# Tuning a nanobody against FliT

The starting design is a 125-residue nanobody modelled against a largely helical surface of FliT, a flagellar protein from Bacillaceae. Every structure and binding outcome here comes from computation, with no experiment behind it.

Target sequence: MIDKLIRQIYEITVKMKDALQEEKYEIFEKLLNDRNVLMIQVDSIKEEQQHFEYSTFAKRLLKDMIDLDHLMAPILNDNILKAQNNLNQIKKIHLVTQKYQPYFKQTNGAFVDSKK

Starting nanobody: DVQLVESGGGLVQAGGSLRLSCAASGFEIDDYIMYWGRQAPGKGREWVSGITRGYSHTAYASSVKGRFTISRDNAKNTLYLQMNNLKPEDTALYYCAKNTEDSLNYTDDEGELYWGQGTQVTVSS

Backbone model:
């Protein structure tokens, strides 16, 4: 069940990268919204389980999606984009990383790093 | 321990081709997002291309899309940039870069890359 949703989220993330590369921003925004809907469905399934763990298959796709999020940021910065949306788009792209990062993180004090 | 050594630059006429190489040591390139960047005289450093680990998704700056191809050979631990249909505006010092350690750190991803020394590409008209 979750593996199918994660695969769908991955496929959308690839399409998001392609849409940005082709400067098709309306398609990109629709895909971003569709991805968020699927991520909410994953959250609902995870909340039904106390000791949820992603499969090896899902973990691999999540790692690749984090990479795609990182690859999309320089595309946005490189292109002639509306200035008011660049930072918000980068934050929305990194939602996969923010949500799934704990499964891949090697802690170097990041959990208590409070810089003023 | 970490080292990136670029090569393959040179003087080429407009319309020509070059293949740049980036030999990595001290880490495995398929464990990191890898980039090419460039810096033209009197300008800041510009992102050129990137490749993800795993499924090797690629992306390009609009100025080079369709002309440049990023790739890697994991057995040789080497990143490549095939540059076709070169233009005088492609003249620059070309750098490869790896993402910093622990690519899951958002702070490092926004501005912290490990760069090589660069290889000069000069395109004459």
């Amino acid at each position: 069940m979750i593996d199918k949703l994660i695969r769908q989220i991955y496929e959308i993330t690839v399409k998001m990268k392609d849409a940005l590369q082709e400067e098709k921003y309306e398609i990109f925004e629709k895909l971003l919204n569709d991805r968020n809907v699927l991520m909410i469905q994953v959250d609902s399934i995870k909340e039904e389980q106390q000791h949820f763990e992603y499969s090896t298959f899902a973990k691999r796709l999540l790692k690749d999606m984090i990479d795609l999020d990182h690859l999309m940021a320089p595309i946005l910065n490189d292109n002639i984009l509306k200035a008011q949306n660049n930072l918000n788009q980068i934050k929305k792209i990194h939602l996969v990383t923010q949500k799934y990062q704990p499964y891949f993180k090697q802690t170097n004090g990041a959990f208590v790093d409070s810089k003023k | 321990d970490v080292q990136l050594v670029e090569s393959g630059g040179g003087l080429v006429q407009a319309g020509g081709s070059l293949r740049l190489s980036c030999a990595a040591s001290g880490f495995e390139i398929d464990d990191y997002i890898m980039y090419w960047g460039r810096q033209a005289p009197g300008k800041g450093r510009e992102w050129v291309s990137g490749i993800t680990r795993g499924y090797s998704h690629t992306a390009y700056a609009s100025s080079v899309k369709g002309r440049f191809t990023i790739s890697r050979d994991n057995a040789k631990n080497t990143l490549y940039l095939q540059m076709n249909n070169l233009k005088p505006e492609d003249t620059a010092l070309y750098y490869c870069a790896k993402n910093t350690e622990d690519s899951l750190n958002y702070t490092d991803d926004e501005g912290e890359l490990y760069w090589g020394q660069g290889t000069q590409v000069t395109v004459s008209s």

Residues are numbered sequentially along each chain, without an antibody numbering scheme.

The nanobody's CDR2 loop makes much of the contact. Its R53 forms a salt bridge with FliT's D67, while its Y55 and H57 meet FliT's Y10. From CDR1, I33 rests against target D67 and H70, and framework residue W47 covers target P74, I75 and D78. In CDR3, L104 and Y106 reach a later stretch of FliT, between H94 and K105.

## 1. G54Y

With G54Y in CDR2, the new design is predicted to outperform the starting nanobody as a FliT binder. Glycine only grazes target D64. Tyrosine lies against target R60 and K63, and a backbone hydrogen bond forms with D64. The long stems of arginine and lysine plausibly give the ring a good surface to rest on.

The pose also moves. The binder's T52 gains a hydrogen bond to target D64, and its I33 trades target H70 for L71. This design becomes the current lead.

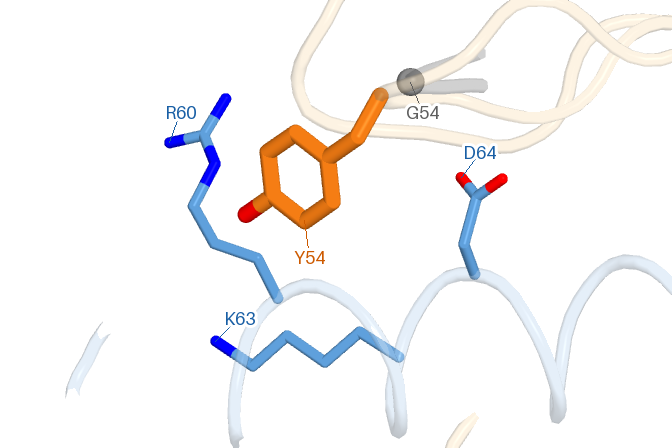
G54Y beside FliT's R60, K63 and D64, with the old side chain in gray, the new one in orange and target residues in blue. Only one of the repeated predictions is pictured each time, with dashes for its possible hydrogen bonds; a bond that most other predictions lack is treated as absent in the text.

## 2. I33L

According to the model, I33L in CDR1 probably raises affinity. Isoleucine touches target D67 and L71, and leucine keeps both while adding H70. The two side chains are the same size, so branching farther from the backbone may simply fit better here.

As the nanobody resettles, its Y35 meets target L71 and its S62 meets target K82, though its N99 loses a hydrogen bond to H70. The current lead now carries G54Y/I33L.

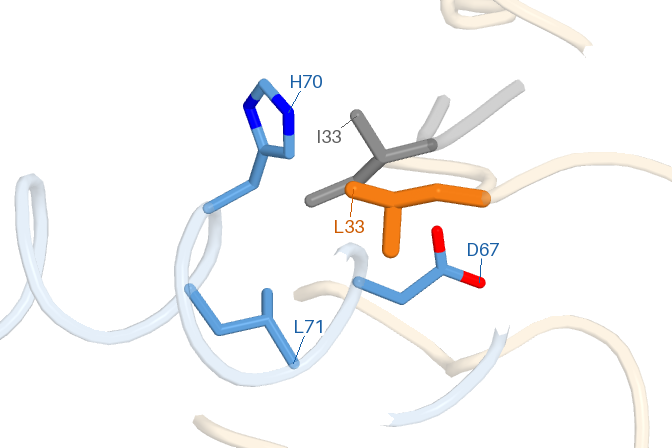
I33L with FliT's D67, H70 and L71.

## 3. R53D

Next to the current lead, the R53D design is predicted to bind far worse. This CDR2 arginine pairs with target D67. Aspartate finds a new salt bridge to target K63, but it also places a negative charge close to D64 and D67. Repulsion from that acidic pair probably outweighs the gain, and in the shifted pose the binder's L33 and Y35 both lose target L71.

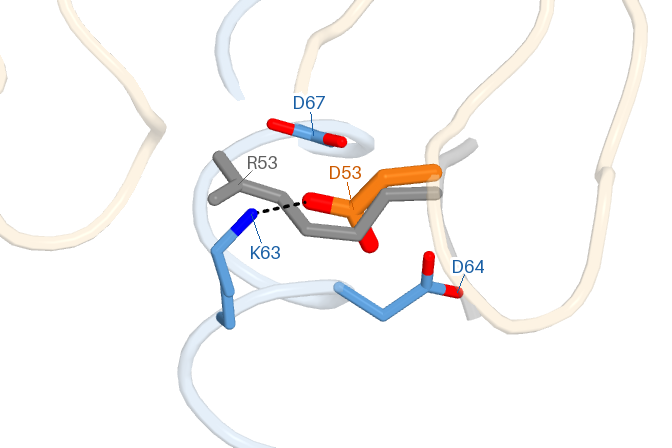
R53D with FliT's K63, D64 and D67.

## 4. T107D

The T107D substitution in CDR3 leaves predicted affinity about the same. Threonine just brushes target D113, and aspartate has no lasting contact. Although the pose shifts, there seems to be little at this position to lose. The current lead keeps T107.

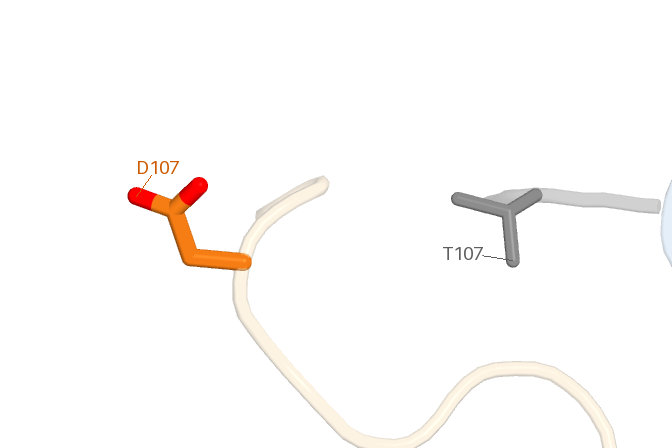
T107D, with the old binder overlaid on the new pose and no FliT residue near enough to draw.

## 5. L104W

If L104W is made in CDR3, the design is expected to roughly match the current lead as a binder. In the lead's pose, leucine sits against target L62 and K63. Tryptophan instead meets target I66 and F104, and the binder's N99 regains its hydrogen bond to target H70. One nonpolar contact patch appears to be worth about as much as the other, and leucine stays.

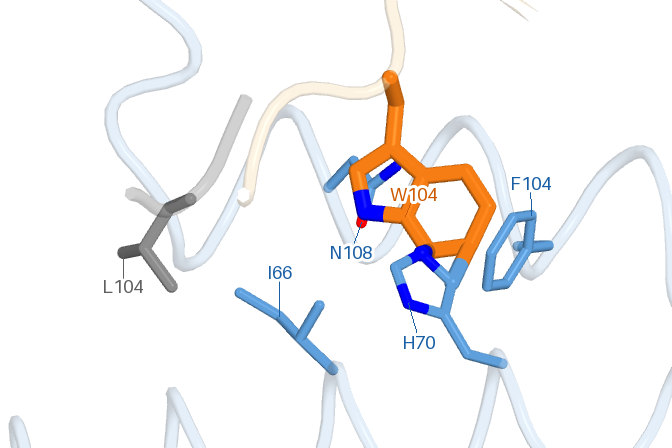
L104W with FliT's I66, H70 and F104, the old binder overlaid on the new pose.

## 6. R53Q

The model suggests that R53Q lowers affinity. Glutamine keeps the backbone hydrogen bonds to target D64 and D67 and makes a side-chain hydrogen bond to D67. However, the salt bridge and the contact with target K63 are gone. A neutral residue costs less than aspartate does, which fits the idea that this site prefers positive charge. The current lead keeps R53.

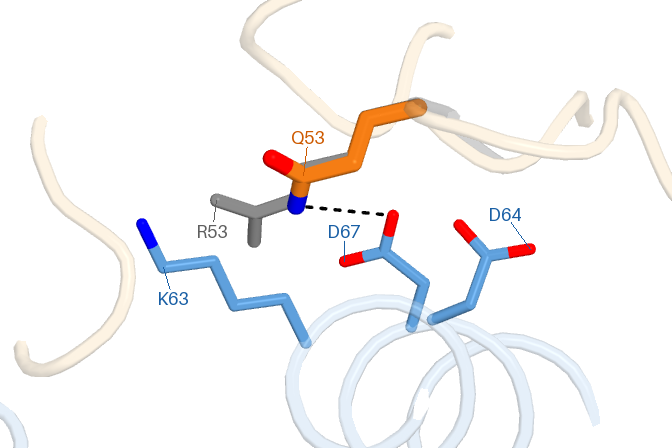
R53Q with FliT's K63, D64 and D67, the old binder overlaid on the new pose.

## 7. Y54R

Compared with the current lead, the Y54R design has weaker predicted binding. Arginine still touches target R60, but it brings like charges together and gives up tyrosine's contact with K63 and backbone hydrogen bond to D64. The binder's T52 and Y55 lose their hydrogen bonds to D64 too. Repulsion may be nudging the loop out of place, and tyrosine is retained.

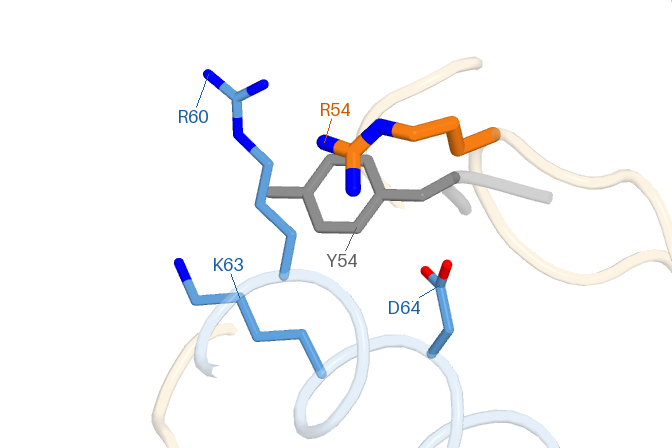
Y54R with FliT's R60, K63 and D64.

## 8. L104F

The L104F substitution has little effect on computed affinity. Phenylalanine keeps leucine's contacts with target L62 and K63 and extends to K59 and F111. The contacts alone do not explain why this broader footprint brings no benefit. The current lead is unchanged.

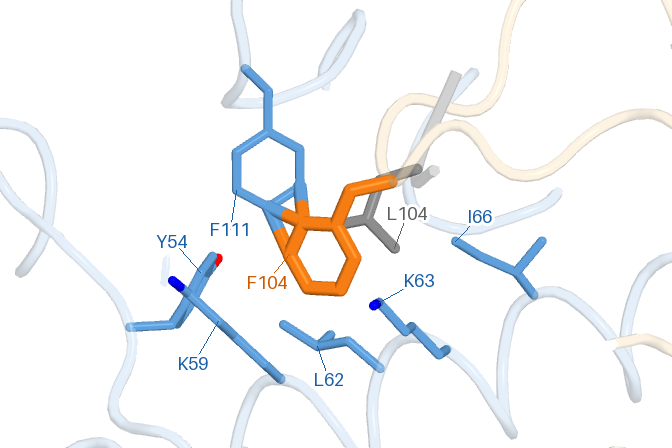
L104F among FliT residues including K59, L62, K63 and F111.

## 9. L104I

With L104I, the design is expected to bind about as well as the current lead. Isoleucine leaves target L62 and K63 for I66 and F111. This CDR3 position seems able to settle on several nonpolar spots without favoring any, and the substitution is not carried forward.

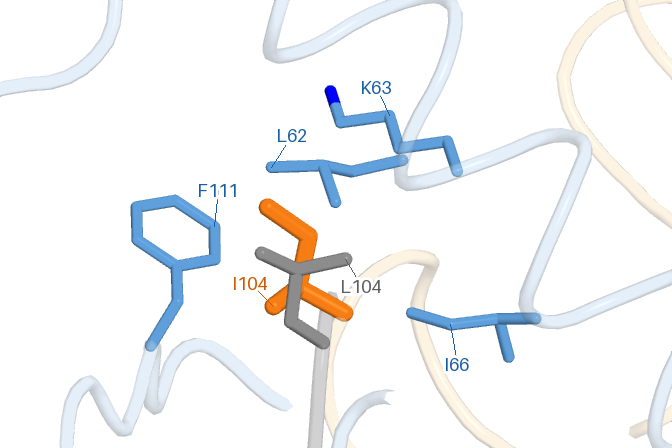
L104I with FliT's L62, K63, I66 and F111.

## 10. Y106F

Per the model, Y106F in CDR3 probably does not alter affinity. Tyrosine lies against target H70 and F104. Without the hydroxyl, the ring has no stable partner, the pose shifts, and the binder's L104 loses target K63. These contacts may contribute little, though the current lead keeps Y106.

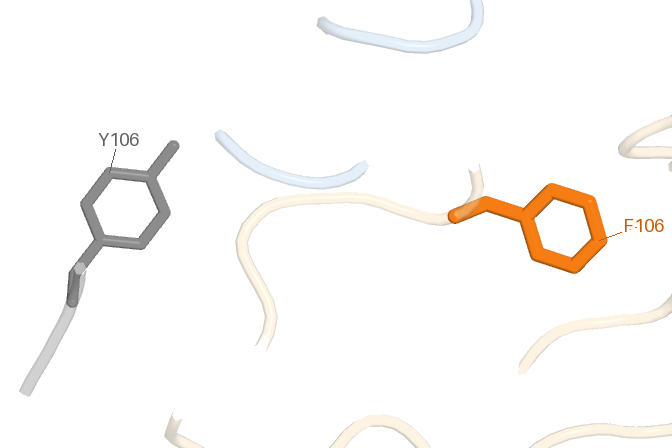
Y106F, with the old binder overlaid on the new pose and no FliT residue within drawing range.

## 11. Y55F

Beside the current lead, the Y55F design is predicted to bind about equally well. Phenylalanine preserves this CDR2 residue's packing against target Y10, L61 and D64, along with the backbone hydrogen bond to D64, and it also touches R60. The ring and backbone appear to do the work, leaving the hydroxyl optional. Y55 stays in the lead.

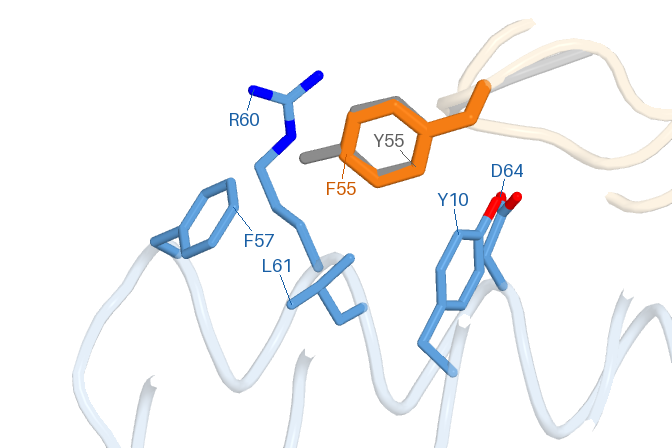
Y55F with FliT's Y10, R60, L61 and D64.

## 12. R53G

The R53G substitution weakens predicted affinity. Of arginine's interactions, glycine retains only the backbone hydrogen bond to target D67. The binder's neighboring Y54 also loses its hold on target K63 and its backbone hydrogen bond to D64. As with glutamine, the missing salt bridge is a likely cause, perhaps joined here by a looser loop. Arginine remains.

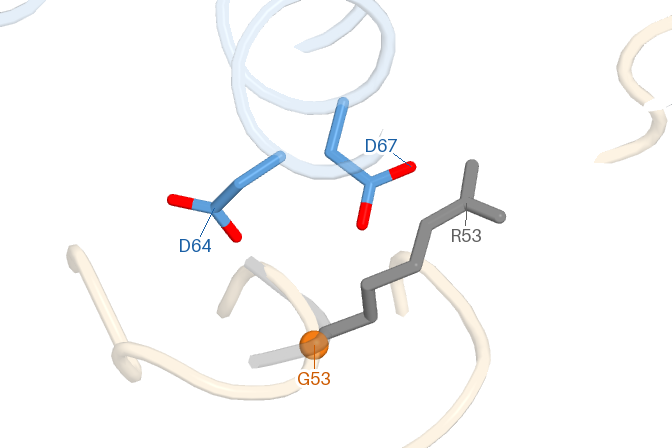
R53G with FliT's D64 and D67, the old binder overlaid on the new pose.

## 13. D108N

If D108N is introduced in CDR3, modelled binding stays about level with the current lead. Neither aspartate nor asparagine holds a persistent contact with FliT, so removing the charge probably changes little at the interface. The substitution is not kept.

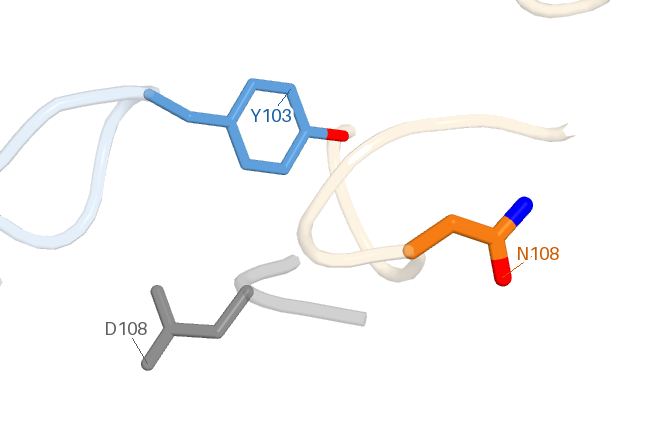
D108N near FliT's Y103, the old binder overlaid on the new pose.

## 14. L104V

By the model's estimate, L104V probably leaves affinity where it is. The shorter valine loses leucine's contacts with target L62 and K63 and finds no steady replacement. Together with the tryptophan, phenylalanine and isoleucine designs, this suggests that packing from position 104 adds little. The current lead stands.

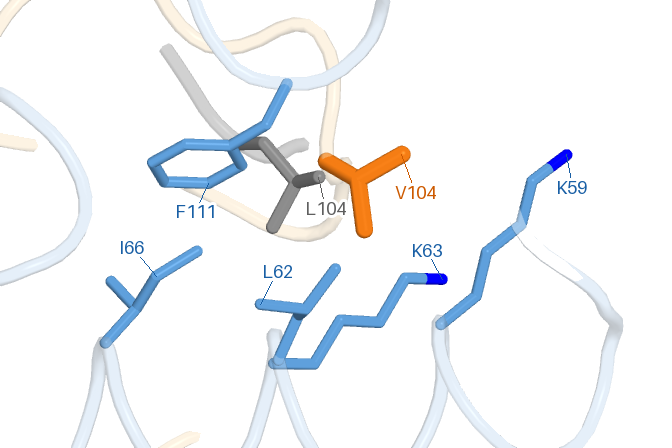
L104V with FliT's K59, L62, K63, I66 and F111.

## 15. T52Y

Against the current lead, the T52Y design is predicted to bind far worse. This CDR2 threonine hydrogen-bonds to target D64 and tucks against D67 and L68. With tyrosine, the model finds no reliable placement for the nanobody, so there are no new contacts to interpret. One reasonable guess is that the ring is too large for the space. Threonine stays.

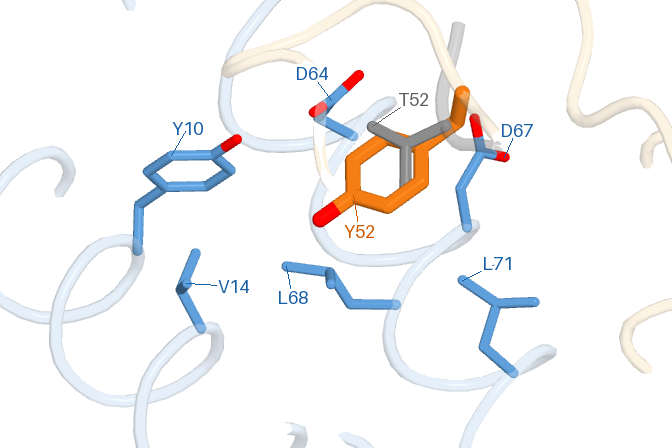
T52Y overlaid on the earlier design's pose, among FliT residues including D64, D67, L68 and L71.

## The final design and what FliT wants

The best design is G54Y/I33L, which is predicted to bind far better than the starting nanobody and has a confidently modelled interface.

Final nanobody: DVQLVESGGGLVQAGGSLRLSCAASGFEIDDYLMYWGRQAPGKGREWVSGITRYYSHTAYASSVKGRFTISRDNAKNTLYLQMNNLKPEDTALYYCAKNTEDSLNYTDDEGELYWGQGTQVTVSS

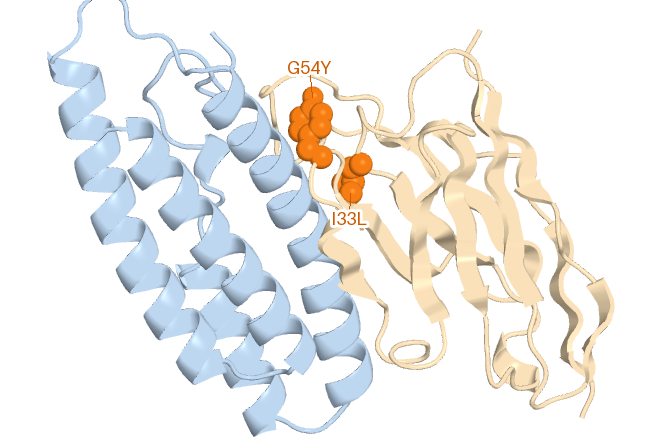
The final complex, with FliT in pale blue, the nanobody in pale orange and the substituted L33 and Y54 side chains as orange spheres.

The predictions favor a binder whose CDR2 sits closely on the FliT helix running from R60 to L71. On the nanobody, that means a small polar threonine at 52, a positive arginine at 53 to pair with target D67, and a tyrosine at 54 across target R60 and K63. Either tyrosine or phenylalanine serves at 55. In CDR1, leucine at 33 is favored over isoleucine against target H70 and L71.

The binder's W47, H57, T58, A59, Y60 and S62 extend the modelled interface, but their preferences are untested. The CDR3 substitutions tried at 104, 106, 107 and 108 make little predicted difference, even when they add contacts.

The predictions argue against removing or reversing the positive charge at binder position 53, putting a positive charge at 54 beside target R60, or placing a bulky ring at 52.